Scientist: The target is Mediator of RNA polymerase II transcription subunit 21 from Polaromonas sp., possibly just one domain of it: MGQPDTSRSLLAALDQNDAVKEEVKQSADELLVVNAVLKSQLPDHTQQGDVAIALKRTDAIEERIQESVEGLAAVNQLLENEIEERINLERELLATKSALAKSQVAPAQA

The starting design is an 81-residue minibinder: MTWEEAWEMLLRKLIRRIKIIAKLKEMAEKAEEEDDSGGSEAERLARSFIRAIIELLEETVDILIIILKAIDKEMMREEEE

A model of the two together, with the target as the first chain:
């Protein structure tokens, strides 16, 4: 199975996923701040009924978004580690094969 | 902070969120086209988190519009004073 090209393609996709994940995290952080500011500055009479429910629901959903982002980050890190380990093992295999080939030629002189 | 500043700030964040949803949907559609038995379990889980994030973001769009409308009403009330 051809792994080197597949492994590099997966790492590139993970890098792009990580960039979008950071955009999502930043967006969620910003809206939590915005919601806190709105709660402090909106008059009490506007923070009743549908608006109060909306402010509470937005905070809860933004926190769930952050939890999902953390889950995605953990999974992406595991994937990245696995792919990097495969690449490193392939490098070590090639280096070991090269060293073995040299050792088979070189020992005749010692 | 004025009500106009709050409205513009929230609208900018809502527009950014809509753009992020579009990027995530493009990524999810690409991953679905490549979804075969060759993927790892971690890769499948990552796609599952992306879909969950899209759903959560879309839920907030409708809710943020409710908040924007409430701010808009306050801006109109203050202008009439």
């Amino acid at each position: 199975m051809g792994q080197p090209d597949t492994s590099r393609s997966l790492l590139a996709a993970l890098d792009q996923n990580d960039a979008v994940k950071e955009e999502v995290k930043q967006s969620a952080d910003e809206l939590l701040v915005v919601n806190a500011v709105l709660k402090s500055q909106l008059p009490d009479h506007t923070q009743q009924g549908d608006v109060a429910i909306a402010l509470k629901r937005t905070d809860a959903i933004e926190e769930r978004i952050q939890e999902s982002v953390e889950g995605l980050a953990a999974v992406n890190q595991l994937l990245e580690n696995e792919i990097e380990e495969r690449i490193n093992l392939e490098r070590e295999l090639l280096a070991t094969k090269s060293a073995l080939a040299k050792s088979q030629v070189a020992p005749a002189q010692a | 902070m004025t009500w106009e500043e709050a409205w513009e700030m929230l609208l900018r964040k809502l527009i950014r969120r809509i753009k992020i949803i579009a990027k995530l949907k493009e990524m999810a559609e690409k991953a679905e086209e490549e979804d075969d038995s060759g993927g790892s379990e971690a890769e499948r889980l990552a796609r599952s988190f992306i879909r969950a994030i899209i759903e959560l973001l879309e839920e907030t769009v409708d809710i943020l519009i409710i908040i924007l409308k409430a701010i808009d009403k306050e801006m109109m009330r203050e202008e009439e004073e």

What is the site like?

Colleague: It is largely helical, with hydrophobic residues such as Val20, Leu31, Ile61, Ile65 and Leu72 flanked by charged ones such as Glu30 and Glu62. The binder lays two helices against it. All structures and effects here come from prediction, not measurement, and real binding may differ.

Each step is compared with the parent, the best design so far. Replaced residues are the binder's, and the partners they touch are the target's.

Scientist: Thr60, in the binder's second helix, rests against Ile61. True or false: Thr60Leu would outperform the parent.

Colleague: False, it is predicted to do far worse. No reliable bound arrangement emerges, so there are no contacts to explain why.

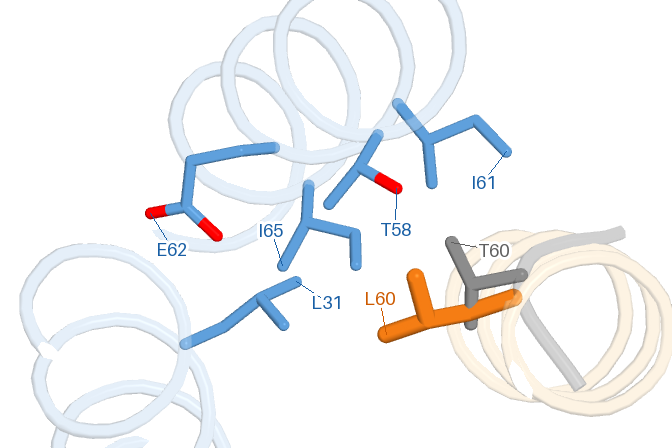
Thr60Leu near target Leu31, Ile61 and Ile65, with the old side chain gray, the new one orange and target residues blue. Throughout, dashed lines are the polar contacts of just the one model drawn; the text follows the consensus of the predictions, so the two can differ.

Scientist: Loop residue Ser40 grazes Leu79, and second-helix Ile63 contacts Ala54 and Arg57. Do Ser40Thr and Ile63Ala gain or lose affinity?

Colleague: They likely gain, and this becomes the parent. Thr40 still only grazes Leu79, Ala63 keeps Ala54, and binder Ile66 reaches Asp50. A smaller residue 63 may let the helix settle, though neither replacement is tested alone.

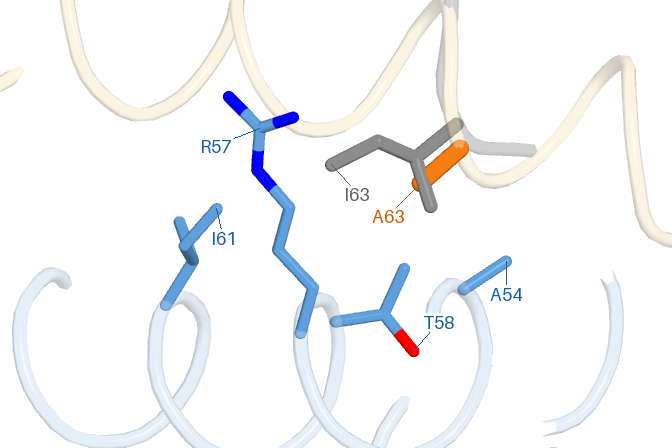
Ile63Ala with target Ala54, Arg57, Thr58 and Ile61.

Scientist: Further back along that helix, Phe49 covers Ser68, Gly71, Leu72 and Val75, while Ile50 meets Leu72. What follows from Phe49Leu with Ile50Leu?

Colleague: Probably weaker engagement. Leu49 keeps only Gly71 and Leu72, Leu50 shifts to Val20, and binder Arg17 loses its salt bridge to Glu62. The reshaped pair may seat the binder less well.

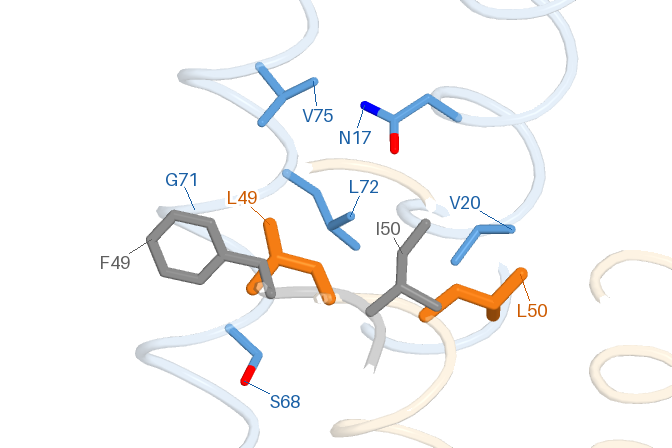
Phe49Leu and Ile50Leu with target Val20, Gly71, Leu72 and Val75.

Scientist: First-helix Ala6 brushes Leu38, and second-helix Glu43 lies against Leu79. How does Ala6Val with Glu43Gln compare?

Colleague: It probably matches the parent, which stays. Both contacts persist much as before, suggesting that the charge at 43 matters little here.

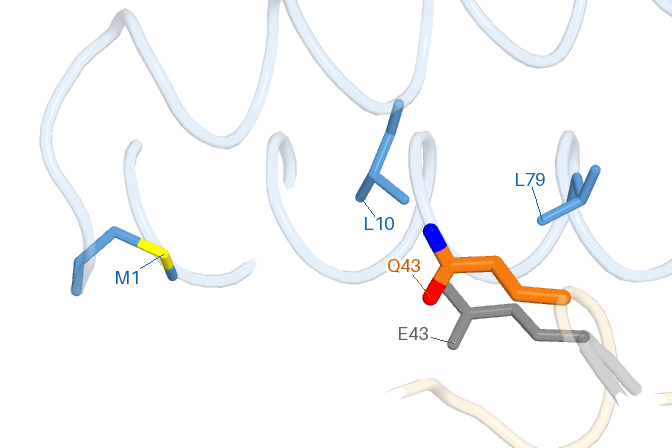
Glu43Gln with target Met1, Leu10 and Leu79.

Scientist: Ala46, in the second helix, lightly touches Leu72, Val75 and Asn76. Ala46Gly: keep, cut or indifferent?

Colleague: Keep; predicted binding improves, giving a new parent. Gly46 makes little contact itself, but binder Glu43 now hydrogen-bonds to Ser9 and meets Leu10, and binder Ile50 reaches Val20. Glycine usually destabilizes helices, but dropping the methyl group may allow a better approach.

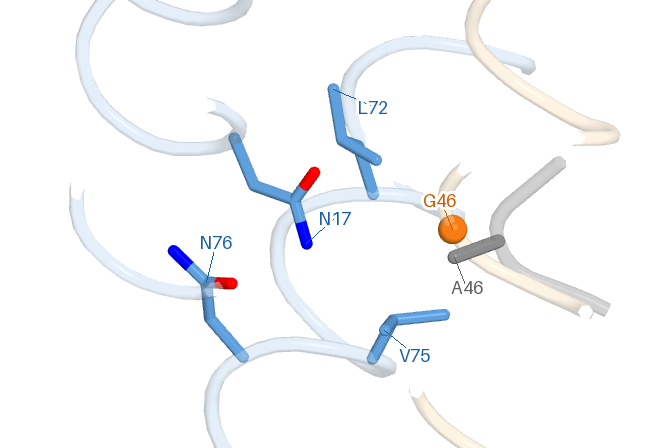
Ala46Gly with target Asn17, Leu72, Val75 and Asn76.

Scientist: First-helix Arg17 hydrogen-bonds to Ser27, leans on Leu31 and pairs with Glu62. True or false: Arg17Tyr would beat the parent.

Colleague: False, it is expected to underperform. Tyrosine keeps Leu31 and bonds to Ser27's backbone, but has no positive charge for Glu62. That loss, along with reduced packing on Ile61 and Ile65, may account for it.

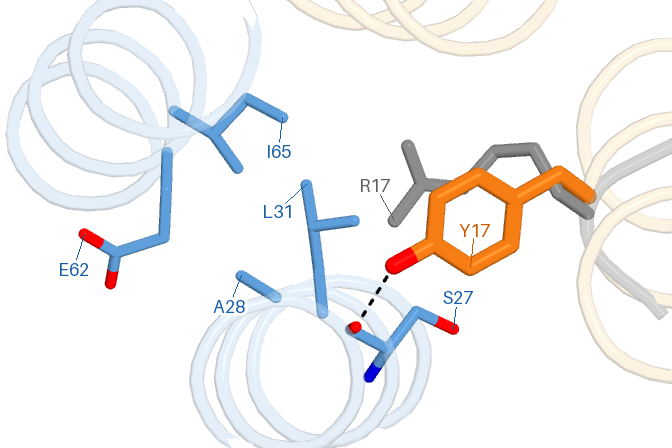
Arg17Tyr with target Ser27, Leu31 and Glu62.

Scientist: Thr60 sits on Ile61, and Ala63 now only skims Ala54, Arg57 and Thr58. Is affinity likely to rise or fall with Thr60Met and Ala63Val?

Colleague: Likely to fall. Met60 reaches Leu31, Thr58 and Ile61, and Val63 presses on all three neighbors, but binder Arg17 loses Glu62. Added bulk may displace the first helix despite the extra local contact.

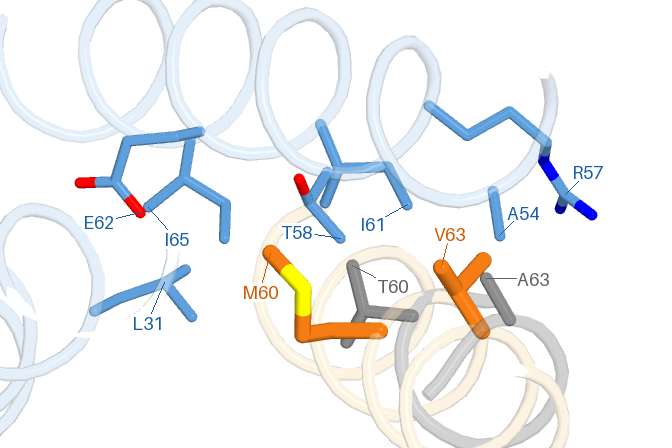
Thr60Met and Ala63Val with target Leu31, Ala54, Thr58 and Ile61.

Scientist: Glu43 engages Ser9 and Leu10, while Gly46 sits just off Asn17, Leu72 and Val75. What do Glu43Ile and Gly46Tyr do?

Colleague: They probably weaken engagement greatly. Ile43 cannot make the Ser9 hydrogen bond, Tyr46 lodges against all three neighbors, and binder Ile50 loses Val20. The ring may act as a wedge, though either replacement could be responsible.

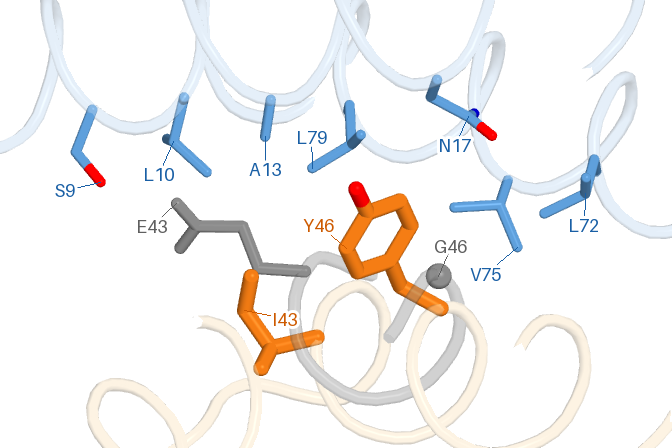
Gly46Tyr and Glu43Ile with target Ser9, Leu10, Asn17 and Leu72.

Scientist: Toward opposite ends of the second helix, Leu45 contacts Val75, and Glu74 brushes His45 and Thr46. How do Leu45Phe and Glu74Asp fare?

Colleague: They probably underperform the parent. Asp74 hydrogen-bonds to Thr46, but Phe45 hardly reaches Val75, and binder Ile50 loses Val20. The new bond may not repay the lost hydrophobic packing.

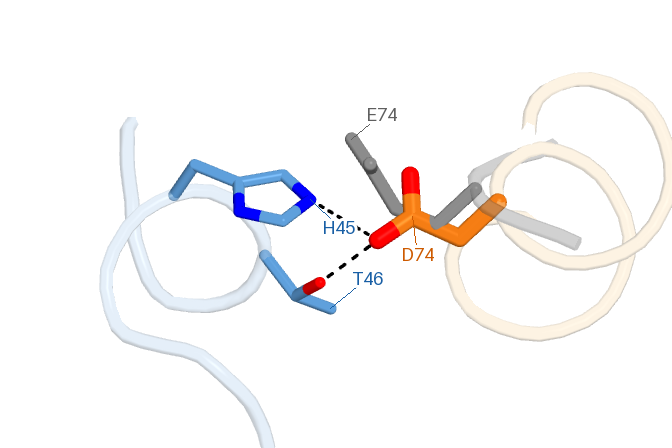
Glu74Asp with target His45 and Thr46.

Scientist: First-helix Ala31 has no lasting partner. What's the call on Ala31Gln?

Colleague: Indifferent; predicted binding is flat, so the parent stays. Gln31 hydrogen-bonds to Gln16, but an exposed bond may merely replace one with water.

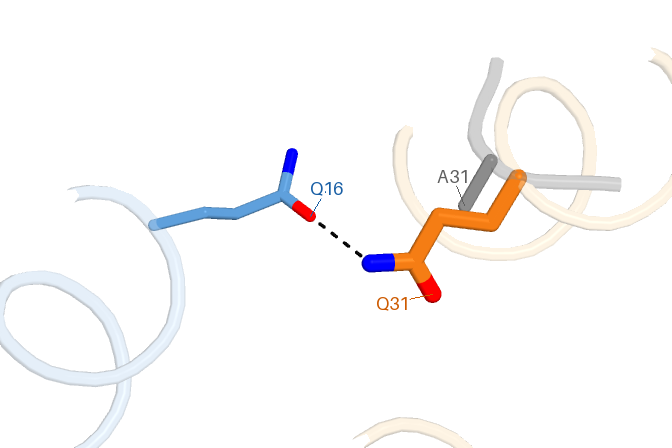
Ala31Gln with target Gln16.

Scientist: In the same helix, Lys13 forms a salt bridge with Glu30 and lies across Leu31 and Val34, while Lys19 has no steady partner. True or false: Lys13Phe with Lys19Arg would outperform the parent.

Colleague: True, by prediction, and both are carried forward. Phe13 covers Glu30, Leu31 and Val34, while binder Ile67 gains Leu38 and binder Ile71 gains Leu42. Arg19 stays unengaged, so a ring on this hydrophobic patch is the plausible cause, though it is not isolated.

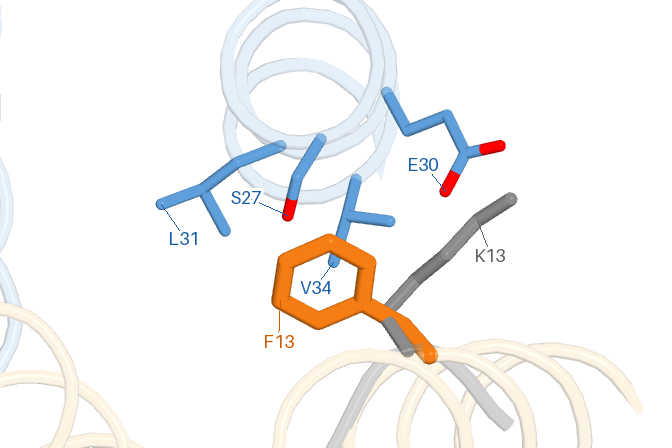
Lys13Phe with target Glu30, Leu31 and Val34.

Scientist: Early in the second helix, Ala42 contacts Leu78 and Leu79, and Phe49 still spans Ser68, Gly71, Leu72 and Val75. Do Ala42Thr and Phe49Thr gain or lose affinity?

Colleague: Likely neither, so the parent stays. Thr42 adds a hydrogen bond to Glu82, while Thr49 retains only Ser68 and Leu72. The ring at 49 appears dispensable in this setting.

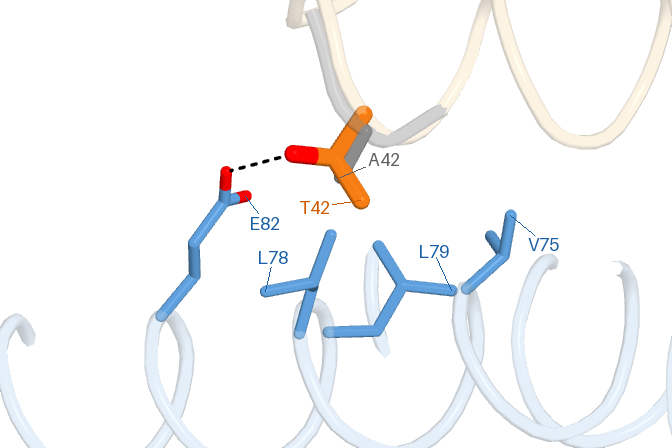
Ala42Thr with target Leu78, Leu79 and Glu82.

Scientist: Ala6 now has no steady partner, and Thr60 loosely borders Leu31, Thr58, Ile61, Glu62 and Ile65. What comes of Ala6Ile with Thr60Leu?

Colleague: Probably no change in engagement, and neither is kept. Ile6 reaches Gln41 and Leu42, Leu60 contacts Leu31, Thr58 and Ile61, and binder Arg17 trades Glu62 for Glu30. Leucine's earlier predicted penalty is absent, perhaps because Ile6 compensates or the newer parent accommodates it.

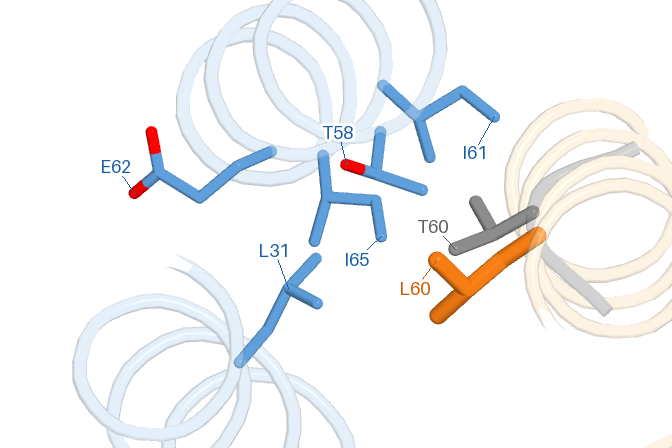
Thr60Leu with target Leu31, Thr58, Ile61 and Glu62.

Scientist: First-helix Lys30 and Ala31 both lack steady partners. How does Lys30Ser with Ala31Gln compare?

Colleague: It probably matches the parent and is not adopted. Ser30 grazes Gln16 and Gln31 rests on it, contacts perhaps too peripheral to matter.

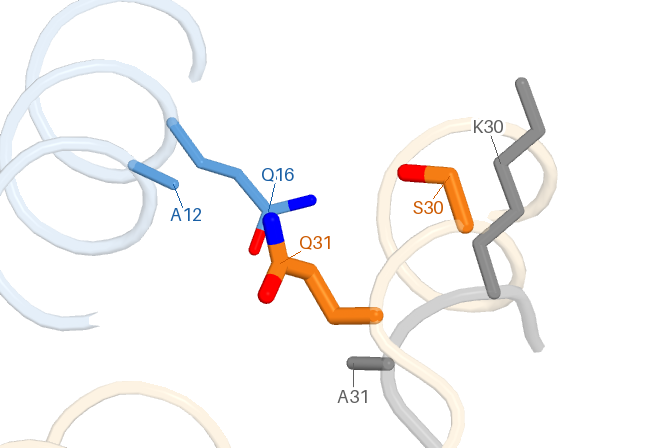
Ala31Gln and Lys30Ser with target Ala12 and Gln16.

Scientist: Ala42 sits against Leu78 and Leu79. Keep or cut Ala42Thr alone?

Colleague: Indifferent; predicted binding holds, as does the parent. Threonine keeps both leucines and again bonds to Glu82. That suggests the bond was not hiding a large cost from Phe49Thr.

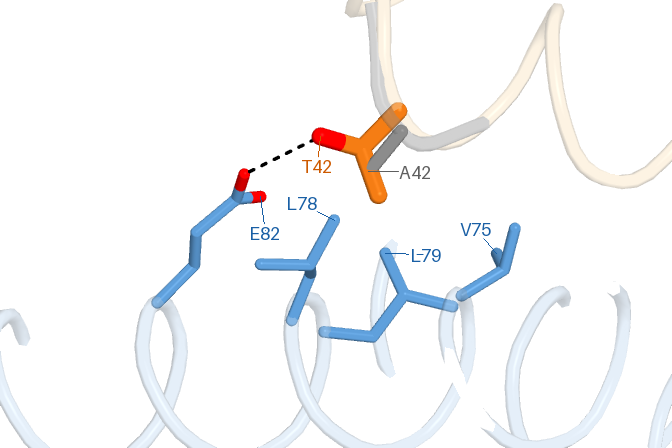
Ala42Thr with target Val75, Leu78, Leu79 and Glu82.

Scientist: Thr60 still loosely borders Ile61 and the residues around it. True or false: Thr60Ala would beat the parent.

Colleague: False, it is predicted to do worse. Ala60 contacts Ile61, but binder Leu64 loses Leu31, and binder Arg17 swaps Glu62 for Glu30. Those shifts also accompany Ala6Ile with Thr60Leu, so they are an incomplete explanation. Threonine's intermediate size or its hydroxyl may suit this partly polar spot.

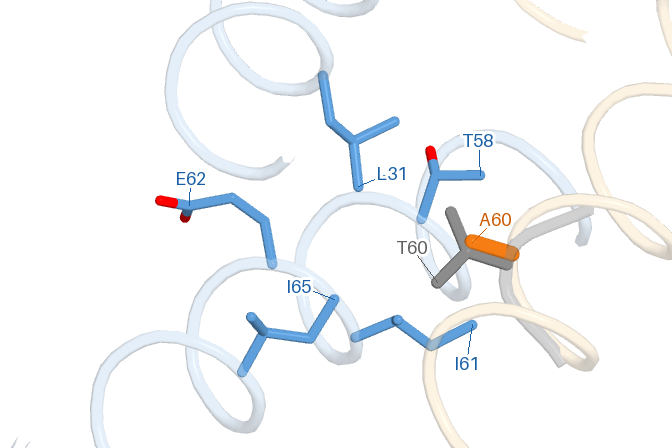
Thr60Ala with target Leu31, Ile61, Glu62 and Ile65.

Scientist: Lys30 has no lasting contact. Does Lys30Ser alone gain or lose affinity?

Colleague: Likely neither, and it is not kept. Serine finds no partner either, as expected for a position off the interface.

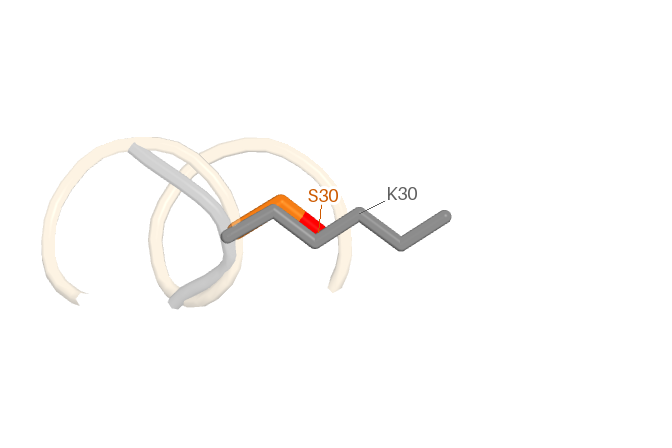
Lys30Ser, with no target residue close enough to draw.

Scientist: First-helix Arg16 forms a salt bridge with Glu30, and second-helix Glu59 forms one with Arg57. What follows from Arg16Tyr with Glu59Ile?

Colleague: Probably unchanged engagement, leaving the parent in place. Tyr16 lies on Ser27 and Glu30, and Ile59 on Arg57 and Ile61. Packing may make up for the two lost charge pairs.

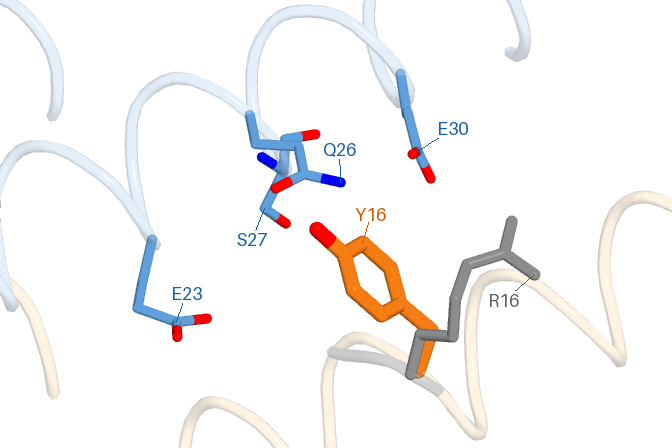
Arg16Tyr with target Glu23, Gln26, Ser27 and Glu30.

Scientist: First-helix Met9 contacts Val34 and Val37, and Leu45 contacts Val75. How do Met9Ile and Leu45Val fare?

Colleague: They probably match the parent and are not adopted. Ile9 only skims its valines, while Val45 retains Val75. Both positions seem to tolerate a shorter aliphatic side chain.

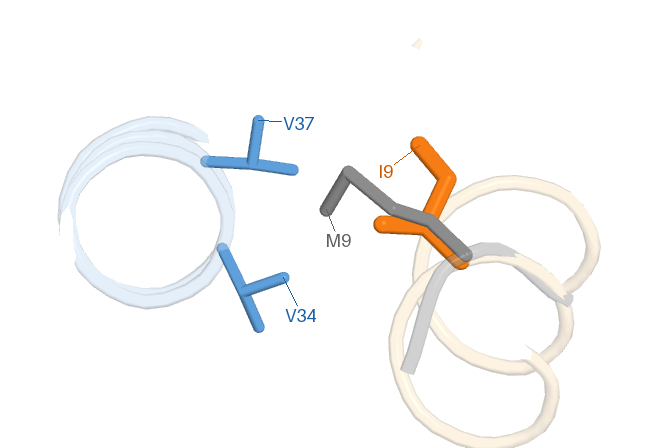
Met9Ile with target Val34 and Val37.

Scientist: Which design is best overall?

Colleague: The one carrying Lys13Phe, Lys19Arg, Ser40Thr, Ala46Gly and Ile63Ala. It has a confidently modelled interface and is predicted to bind far better than the start: MTWEEAWEMLLRFLIRRIRIIAKLKEMAEKAEEEDDSGGTEAERLGRSFIRAIIELLEETVDALIIILKAIDKEMMREEEE

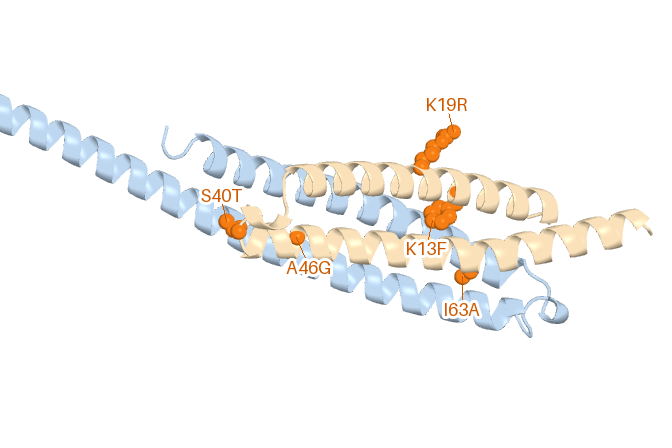
The final complex, with the target pale blue, the binder pale orange and side chains that differ from the start as orange spheres.

Scientist: So what does this target want from a binder?

Colleague: The predictions favor a hydrophobic face with room for close approach. Binder Phe13 and Leu64 cover the Leu31 patch, Leu56 and Leu57 meet Ile65, Ile50 reaches Val20 and Leu72, and Ile67 meets Leu38 and Leu55. Binder Phe49 covers Leu72 and Val75, although threonine is tolerated there.

They also favor glycine at binder position 46, threonine at 60, an aliphatic residue at 45, and arginine at 17 facing target Ser27 and Glu62. Alanine at 63 looks suitable, though its support, like that for Phe13, comes from paired replacements.

They argue against bulk at 46 or 63, tyrosine at 17, and changing the size of residue 60. Extra hydrogen bonds at the rim, to target Gln16 or Glu82, bring no predicted gain.